Changing a minibinder against a bacterial HRDC domain

The surface covered by the binder, on a bacterial HRDC domain-containing protein, was a patch of short helices and loops, with exposed tyrosine, proline and valine side chains beside several positively charged ones. The binder was a helical chain of 65 residues. Every structure and binding effect described here was predicted by computer, and none was measured.

Target sequence: MLSGTGSSGHAPKASSRASAPEAVLDAAALALFERLRAHRMQVASREGVPPYVVASDRSLRDLALLRPRNRDQLLLAHGIGPAKADKYGAGLLEVIAAAG

Starting binder sequence: MSEEELELRREIKNIVDNYFDDLADGYAEYYSREDHIRILRRLFPGFTEEEIDEIIEEVKEARRR

Here is the predicted structure of the unmutated complex.
Amino acid sequence: MLSGTGSSGHAPKASSRASAPEAVLDAAALALFERLRAHRMQVASREGVPPYVVASDRSLRDLALLRPRNRDQLLLAHGIGPAKADKYGAGLLEVIAAAG
Amino acid sequence: MSEEELELRREIKNIVDNYFDDLADGYAEYYSREDHIRILRRLFPGFTEEEIDEIIEEVKEARRR
Repeated sequence: MLSGTGSSGHAPKASSRASAPEAVLDAAALALFERLRAHRMQVASREGVPPYVVASDRSLRDLALLRPRNRDQLLLAHGIGPAKADKYGAGLLEVIAAAG
Repeated sequence: MSEEELELRREIKNIVDNYFDDLADGYAEYYSREDHIRILRRLFPGFTEEEIDEIIEEVKEARRR
């Protein structure tokens, strides 16, 4: 009985930090973010887990801005610890490198 | 508790914490607590349902402060 609130399936505002205008946040970063999300979906589907288990949207946005070139730089991103870097890092780095 | 277990526990907390961040930001997928427990037990088979539930509650409590 939660249908009366107008939760029409359209997500709330897409910006997580909302300090910057949503119009143009970083076109290159947005494109990379979308490629990272696609890669995450492929990995998550293969492993049978939800995407957030592989990496959160917040982490992927951070990766799109940071654009790490190696494992040490990957560890600087939000939510990326040694275990995630070992498991998923090579694929993430490959997507990032291809975006250049 | 072994160093390996401590690292796995931190990984579980990180996953749960990231989910709640995305939920607060409006990007979260609709996963119930039961769905999380099922998934995390599969990923971390050395942890029981009760242990994972405790970790989830721990993260929720820490975020409430």

Each variant was made from the running best, initially the starting design, and all changes were in the binder.

The first variant carried N18T, in helix 1, where N18 had rested against target S56. The modeled complex suggested that binding was essentially unchanged, and the starting design stayed. T18 only grazed target Y52, S56, G79 and K84, while binder D22 gained a hydrogen bond to the backbone of target R58. Another small polar residue was apparently acceptable here.

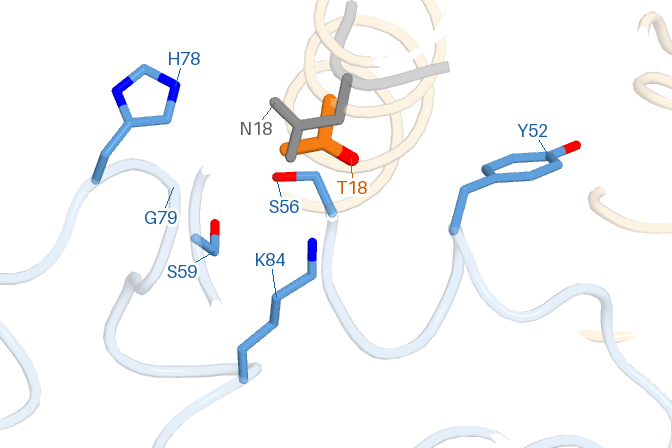
N18T near target Y52, S56, G79 and K84, with the old side chain gray, the new one orange and target residues blue. In every panel, a dashed line is a polar contact in that particular model; the text follows the consensus of the predictions, so the two can differ.

Next came Y27F/E29Q/L43W. The loop residue Y27 had lain against target S15 and S16, hydrogen bonding to the S15 backbone. E29 had no stable contact, and L43, in helix 2, touched target V49. This variant was predicted to bind far less strongly than the running best and was dropped. It had no reliable placement on the target. The lost hydroxyl or the bulky tryptophan could have been responsible, but their effects were not separated.

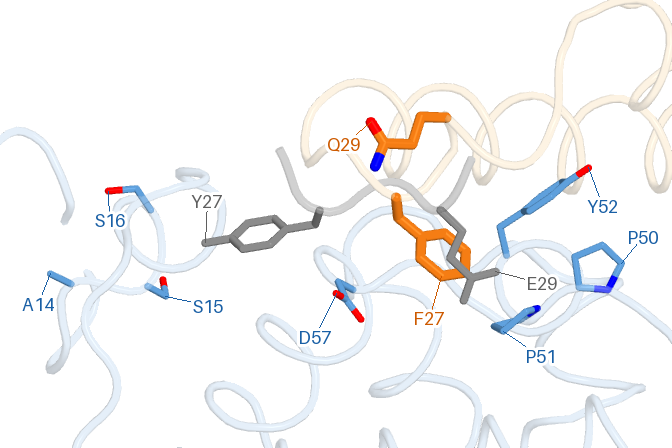
Y27F/E29Q beside target S15, S16, Y52 and D57.

D21V replaced a helix 1 aspartate that leaned on target R58 and formed a salt bridge with it. Set against the running best, this was an equivalent binder in the prediction and was not kept. V21 still touched R58. Binder Y27 gained a hydrogen bond to target R61, and binder H36 stopped packing against target Y52. The salt bridge seemed dispensable in this design, perhaps because exposed charges are already well served by water.

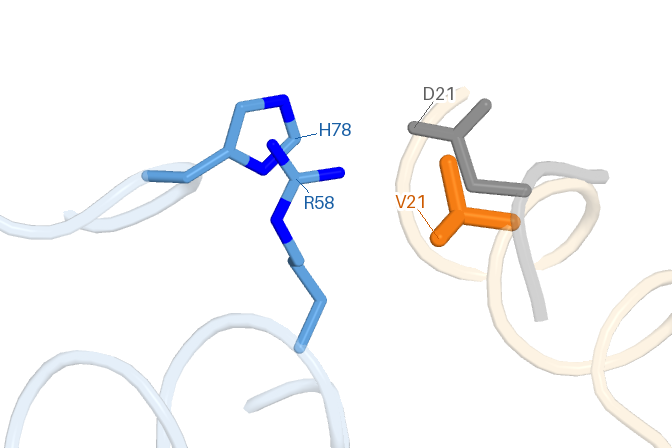
D21V with target R58 and H78.

D21H/Y31L changed the same partner of target R58, along with a loop tyrosine lying on target P50 and Y52. Modeling suggested much looser binding, and the pair was discarded. No trustworthy complex emerged. Since valine had been tolerated at 21, suspicion fell on the lost ring at 31, although histidine might also have fitted poorly.

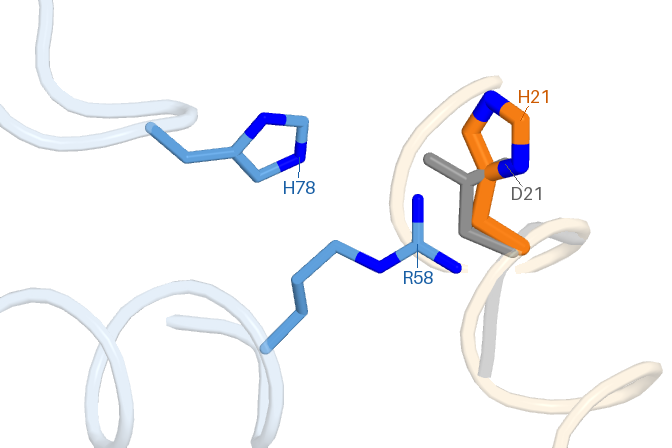
D21H near target R58 and H78, with the variant laid onto the earlier design's pose.

D21E/Y27E lengthened the acid facing target R58 and replaced the tyrosine on target S15 and S16. The variant appeared in the model to bind more strongly and became the running best. E21 kept the salt bridge and added hydrogen bonds to target S56 and H78. E27 lay against target D57, despite their like charges. Extra negative charge plausibly suited this arginine-rich surface, though neither change could be credited alone.

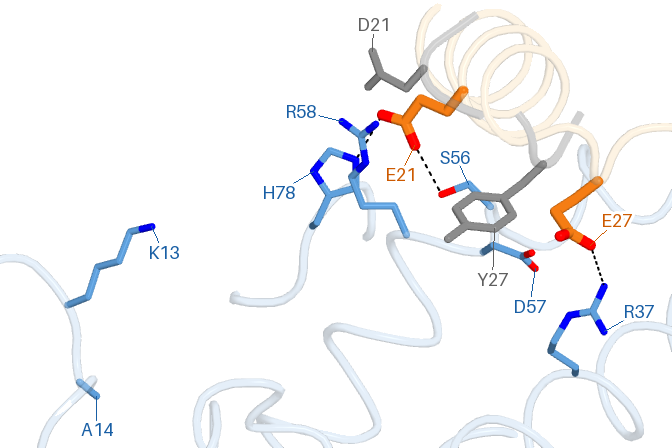
D21E/Y27E among target R37, S56, D57, R58 and H78.

N18V removed an amide that, in the new running best, hydrogen bonded to the backbone of target Y52 and nestled against Y52, A55 and S56. The variant was a far weaker predicted binder and was rejected. The model could not place it with confidence. Threonine, similar in shape but bearing a hydroxyl, had been tolerated in the starting design, so the loss of polarity was the likely problem.

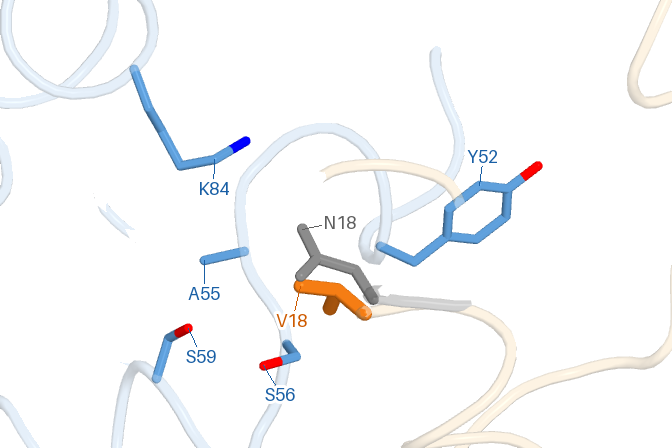
N18V near target Y52, A55 and S56, with the variant superimposed on the earlier design's pose.

E3A/N14S/E21D lay entirely in helix 1. E3 had no lasting contact, N14 brushed target G79, and E21 engaged target S56, R58 and H78. The modeled complex suggested tighter binding, so all three changes were carried forward. A3 made no contact, and S14 grazed target G79 and K84. D21 retained the R58 salt bridge and H78 hydrogen bond, while binder E27 stopped packing against target D57. These contacts did not clearly explain the gain.

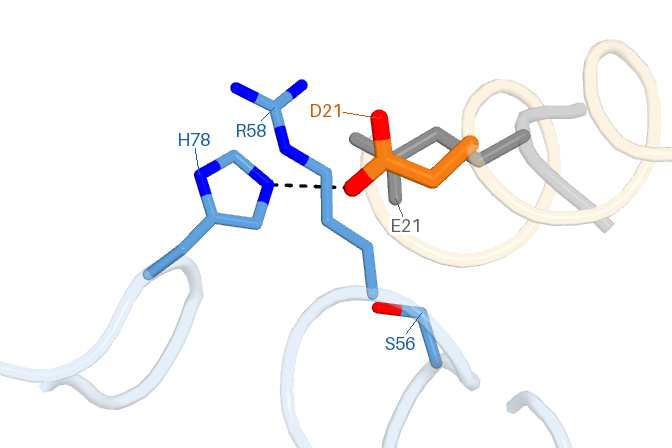
E21D with target S56, R58 and H78.

L43F altered the helix 2 leucine that sat on target V49 and V53. The prediction was for much weaker binding than the running best, and leucine stayed. No dependable binding arrangement was found. Together with the earlier variant containing tryptophan, this suggested that the valine patch had little room for a rigid aromatic ring.

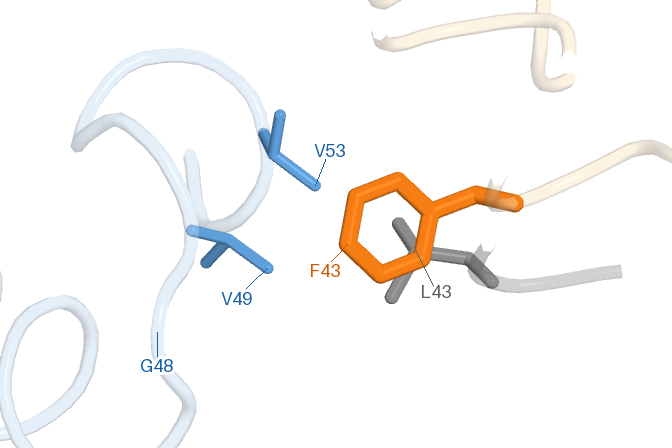
L43F beside target G48, V49 and V53.

I39T changed another helix 2 residue, an isoleucine touching target P50. This variant was a stronger binder in the model and became the running best. T39 still touched P50, binder D21 settled against target R58, and binder L43 lost contact with target V49. The smaller, more polar side chain may have let the helix seat differently, but the contacts offered no firm reason.

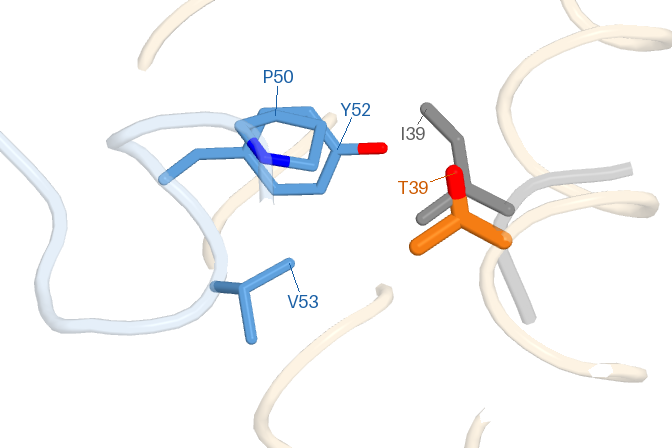
I39T near target P50, Y52 and V53.

N18S shortened the asparagine that touched target Y52 and S56 and hydrogen bonded to the Y52 backbone. The computed complex pointed to tighter binding, and the change was adopted. S18 stayed against Y52 and formed a hydrogen bond with target K84, while binder E27 regained its packing against target D57. Serine probably supplied the polarity valine lacked, with less bulk than asparagine or threonine.

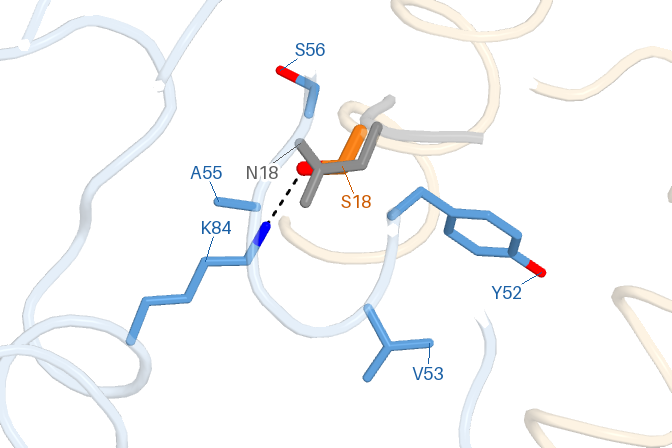
N18S among target Y52, S56 and K84.

Y19A/D22A/R38A trimmed three side chains. In helix 1, Y19 lay against target Y52, while D22 touched Y52 and S56 and hydrogen bonded to the backbone of target D57. R38 had no regular partner. The variant was expected to bind far less strongly and was set aside. A19 still reached Y52, but A22 only skimmed it and made no hydrogen bond. Binder E27 lost a salt bridge to target R37, and binder R63 came near the like-charged target R58. Stripping the side chains around Y52 probably mattered most.

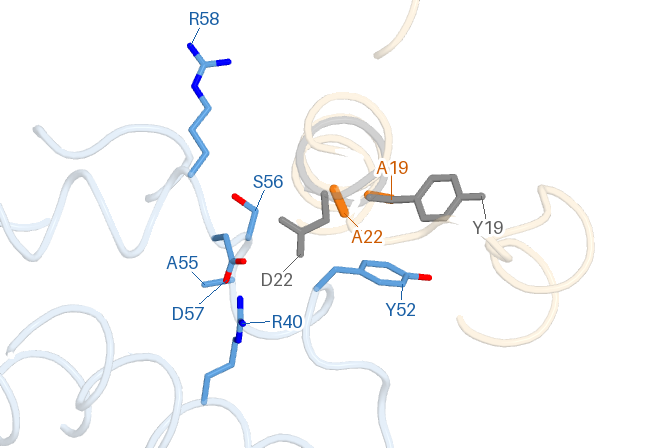
Y19A/D22A near target Y52, S56 and D57.

Y19F removed only the hydroxyl from that tyrosine beside target Y52. Set against the running best, it was a weaker predicted binder, so tyrosine remained. F19 still packed against Y52, leaving the loss unexplained by contacts. The hydroxyl may have helped through solvation or by positioning the ring.

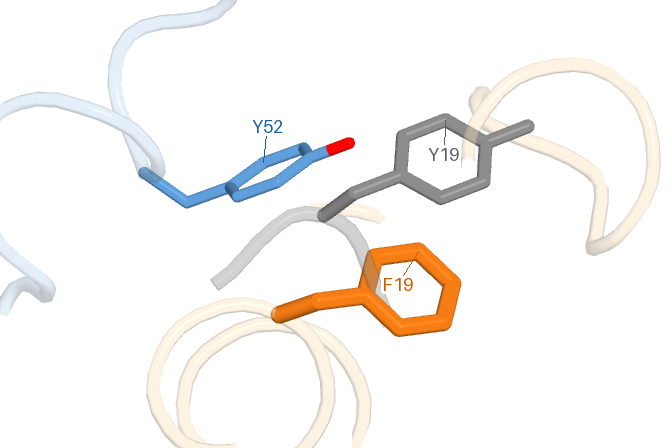
Y19F with target Y52.

E4R/E29G replaced glutamates in helix 1 and the following loop, neither in steady contact with the target. The model suggested no real change in binding, and the running best stood. Neither new residue engaged the target, which probably explained the tolerance, although binder D22 and E27 lost their packing against target Y52 and D57, respectively.

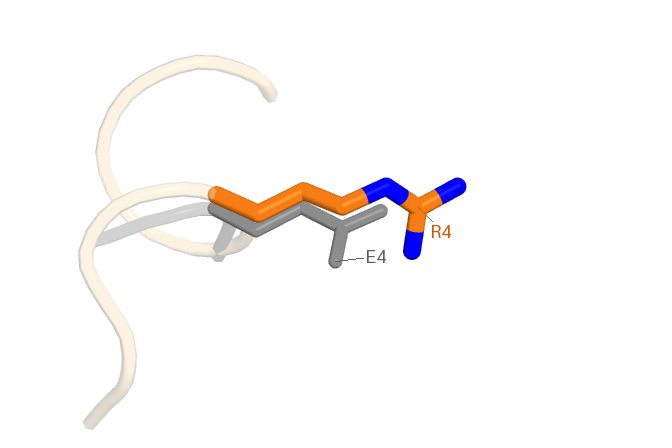
E4R, with no target residue close enough to be drawn.

Y31Q/H36L changed two neighbors of target Y52. Y31 covered it and target P50, while H36, in helix 2, touched it and hydrogen bonded to it. This variant appeared in the prediction to bind less strongly and was not retained. Q31 made no stable contact, L36 kept the packing without the hydrogen bond, and binder D22 no longer packed against Y52. Either change could have loosened the enclosure around that ring.

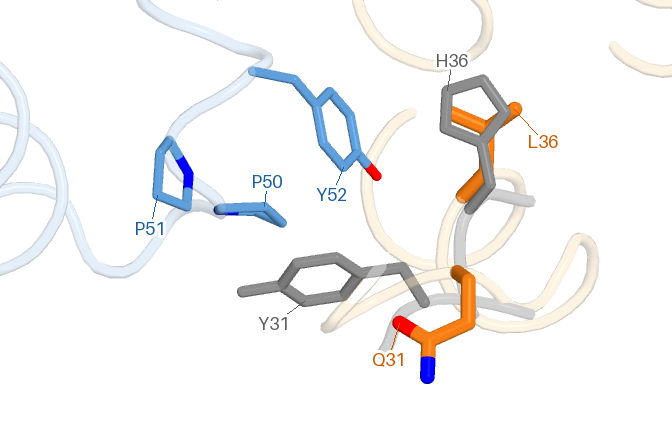
Y31Q/H36L beside target P50, P51 and Y52.

E50R reversed a charge in helix 3, at a position with no persistent target contact. The variant was an equivalent binder as modeled, and glutamate stayed. R50 also found no partner, so the charge here probably lay too far away to matter.

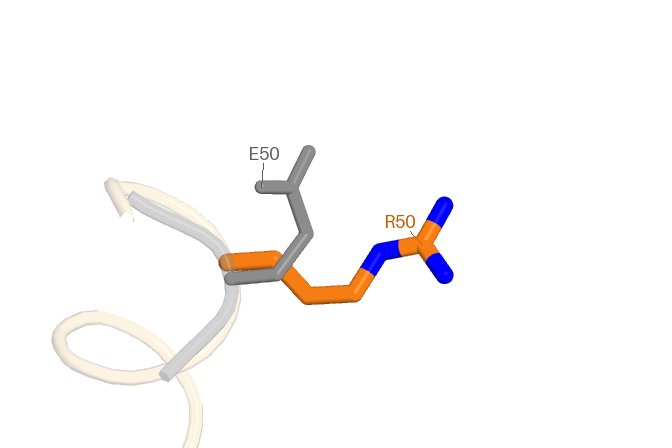
E50R, with no target residue within drawing range.

D22S shortened the aspartate that touched target Y52 and S56 and hydrogen bonded to the backbone of target D57, close to that residue's own negative charge. The modeled complex suggested looser binding, and the change was rejected. S22 lost the hydrogen bond and only brushed Y52 and S56. Binder I15 and L43 also lost packing against target Y52 and V53, respectively. As the alanine variant had hinted, aspartate's reach to the backbone seemed to outweigh any repulsion.

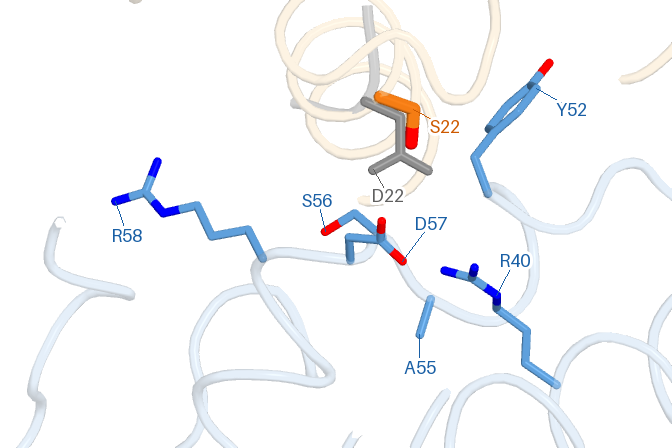
D22S near target Y52, S56 and D57.

E27Y/T39I restored two starting residues. E27 had formed a salt bridge with target R37 and lain against target D57, while T39 touched target P50. The variant was predicted to bind far less strongly and was discarded. Y27 still touched D57 and I39 still touched P50, but the salt bridge was gone. That loss probably added to the cost of undoing I39T.

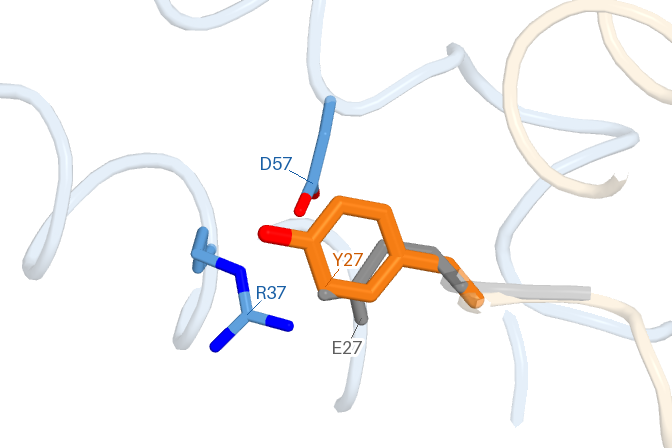
E27Y with target R37 and D57.

The best design overall was the one reached with N18S, carrying E3A/N14S/N18S/Y27E/I39T relative to the start. Its predicted binding was far stronger than the starting design's, and its interface was modeled with confidence.

Final binder sequence: MSAEELELRREIKSIVDSYFDDLADGEAEYYSREDHIRTLRRLFPGFTEEEIDEIIEEVKEARRR

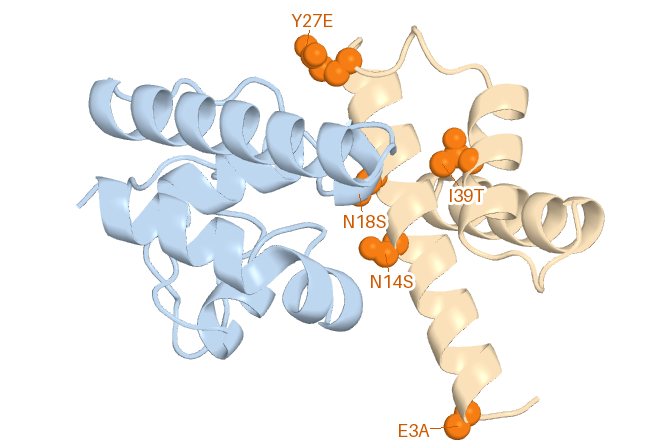
The whole final complex, with the target pale blue, the binder pale orange and side chains that differ from the start as orange spheres.

The predictions favored a binder that enclosed target Y52, using I15, S18, Y19, D22, Y31 and H36. Position 18 did best with a small hydroxyl side chain able to reach target K84, position 19 with tyrosine, and position 22 with an aspartate bonded to the target D57 backbone. Support for Y31 and H36 came only from combined changes. Over target P50, V49 and V53, modest side chains were preferred, with threonine at 39 and leucine at 43.

Around this center, binder acids met the target's positive charges, with E11 facing K87, D21 facing R58, D25 facing R61 and E27 facing R37. Of these, E11 and D25 were never varied, and D21 was replaceable early on. The predictions argued against valine at 18, phenylalanine at 19, a shortened side chain at 22 and aromatic bulk at 43, and they offered no reward for reversing charges away from the interface.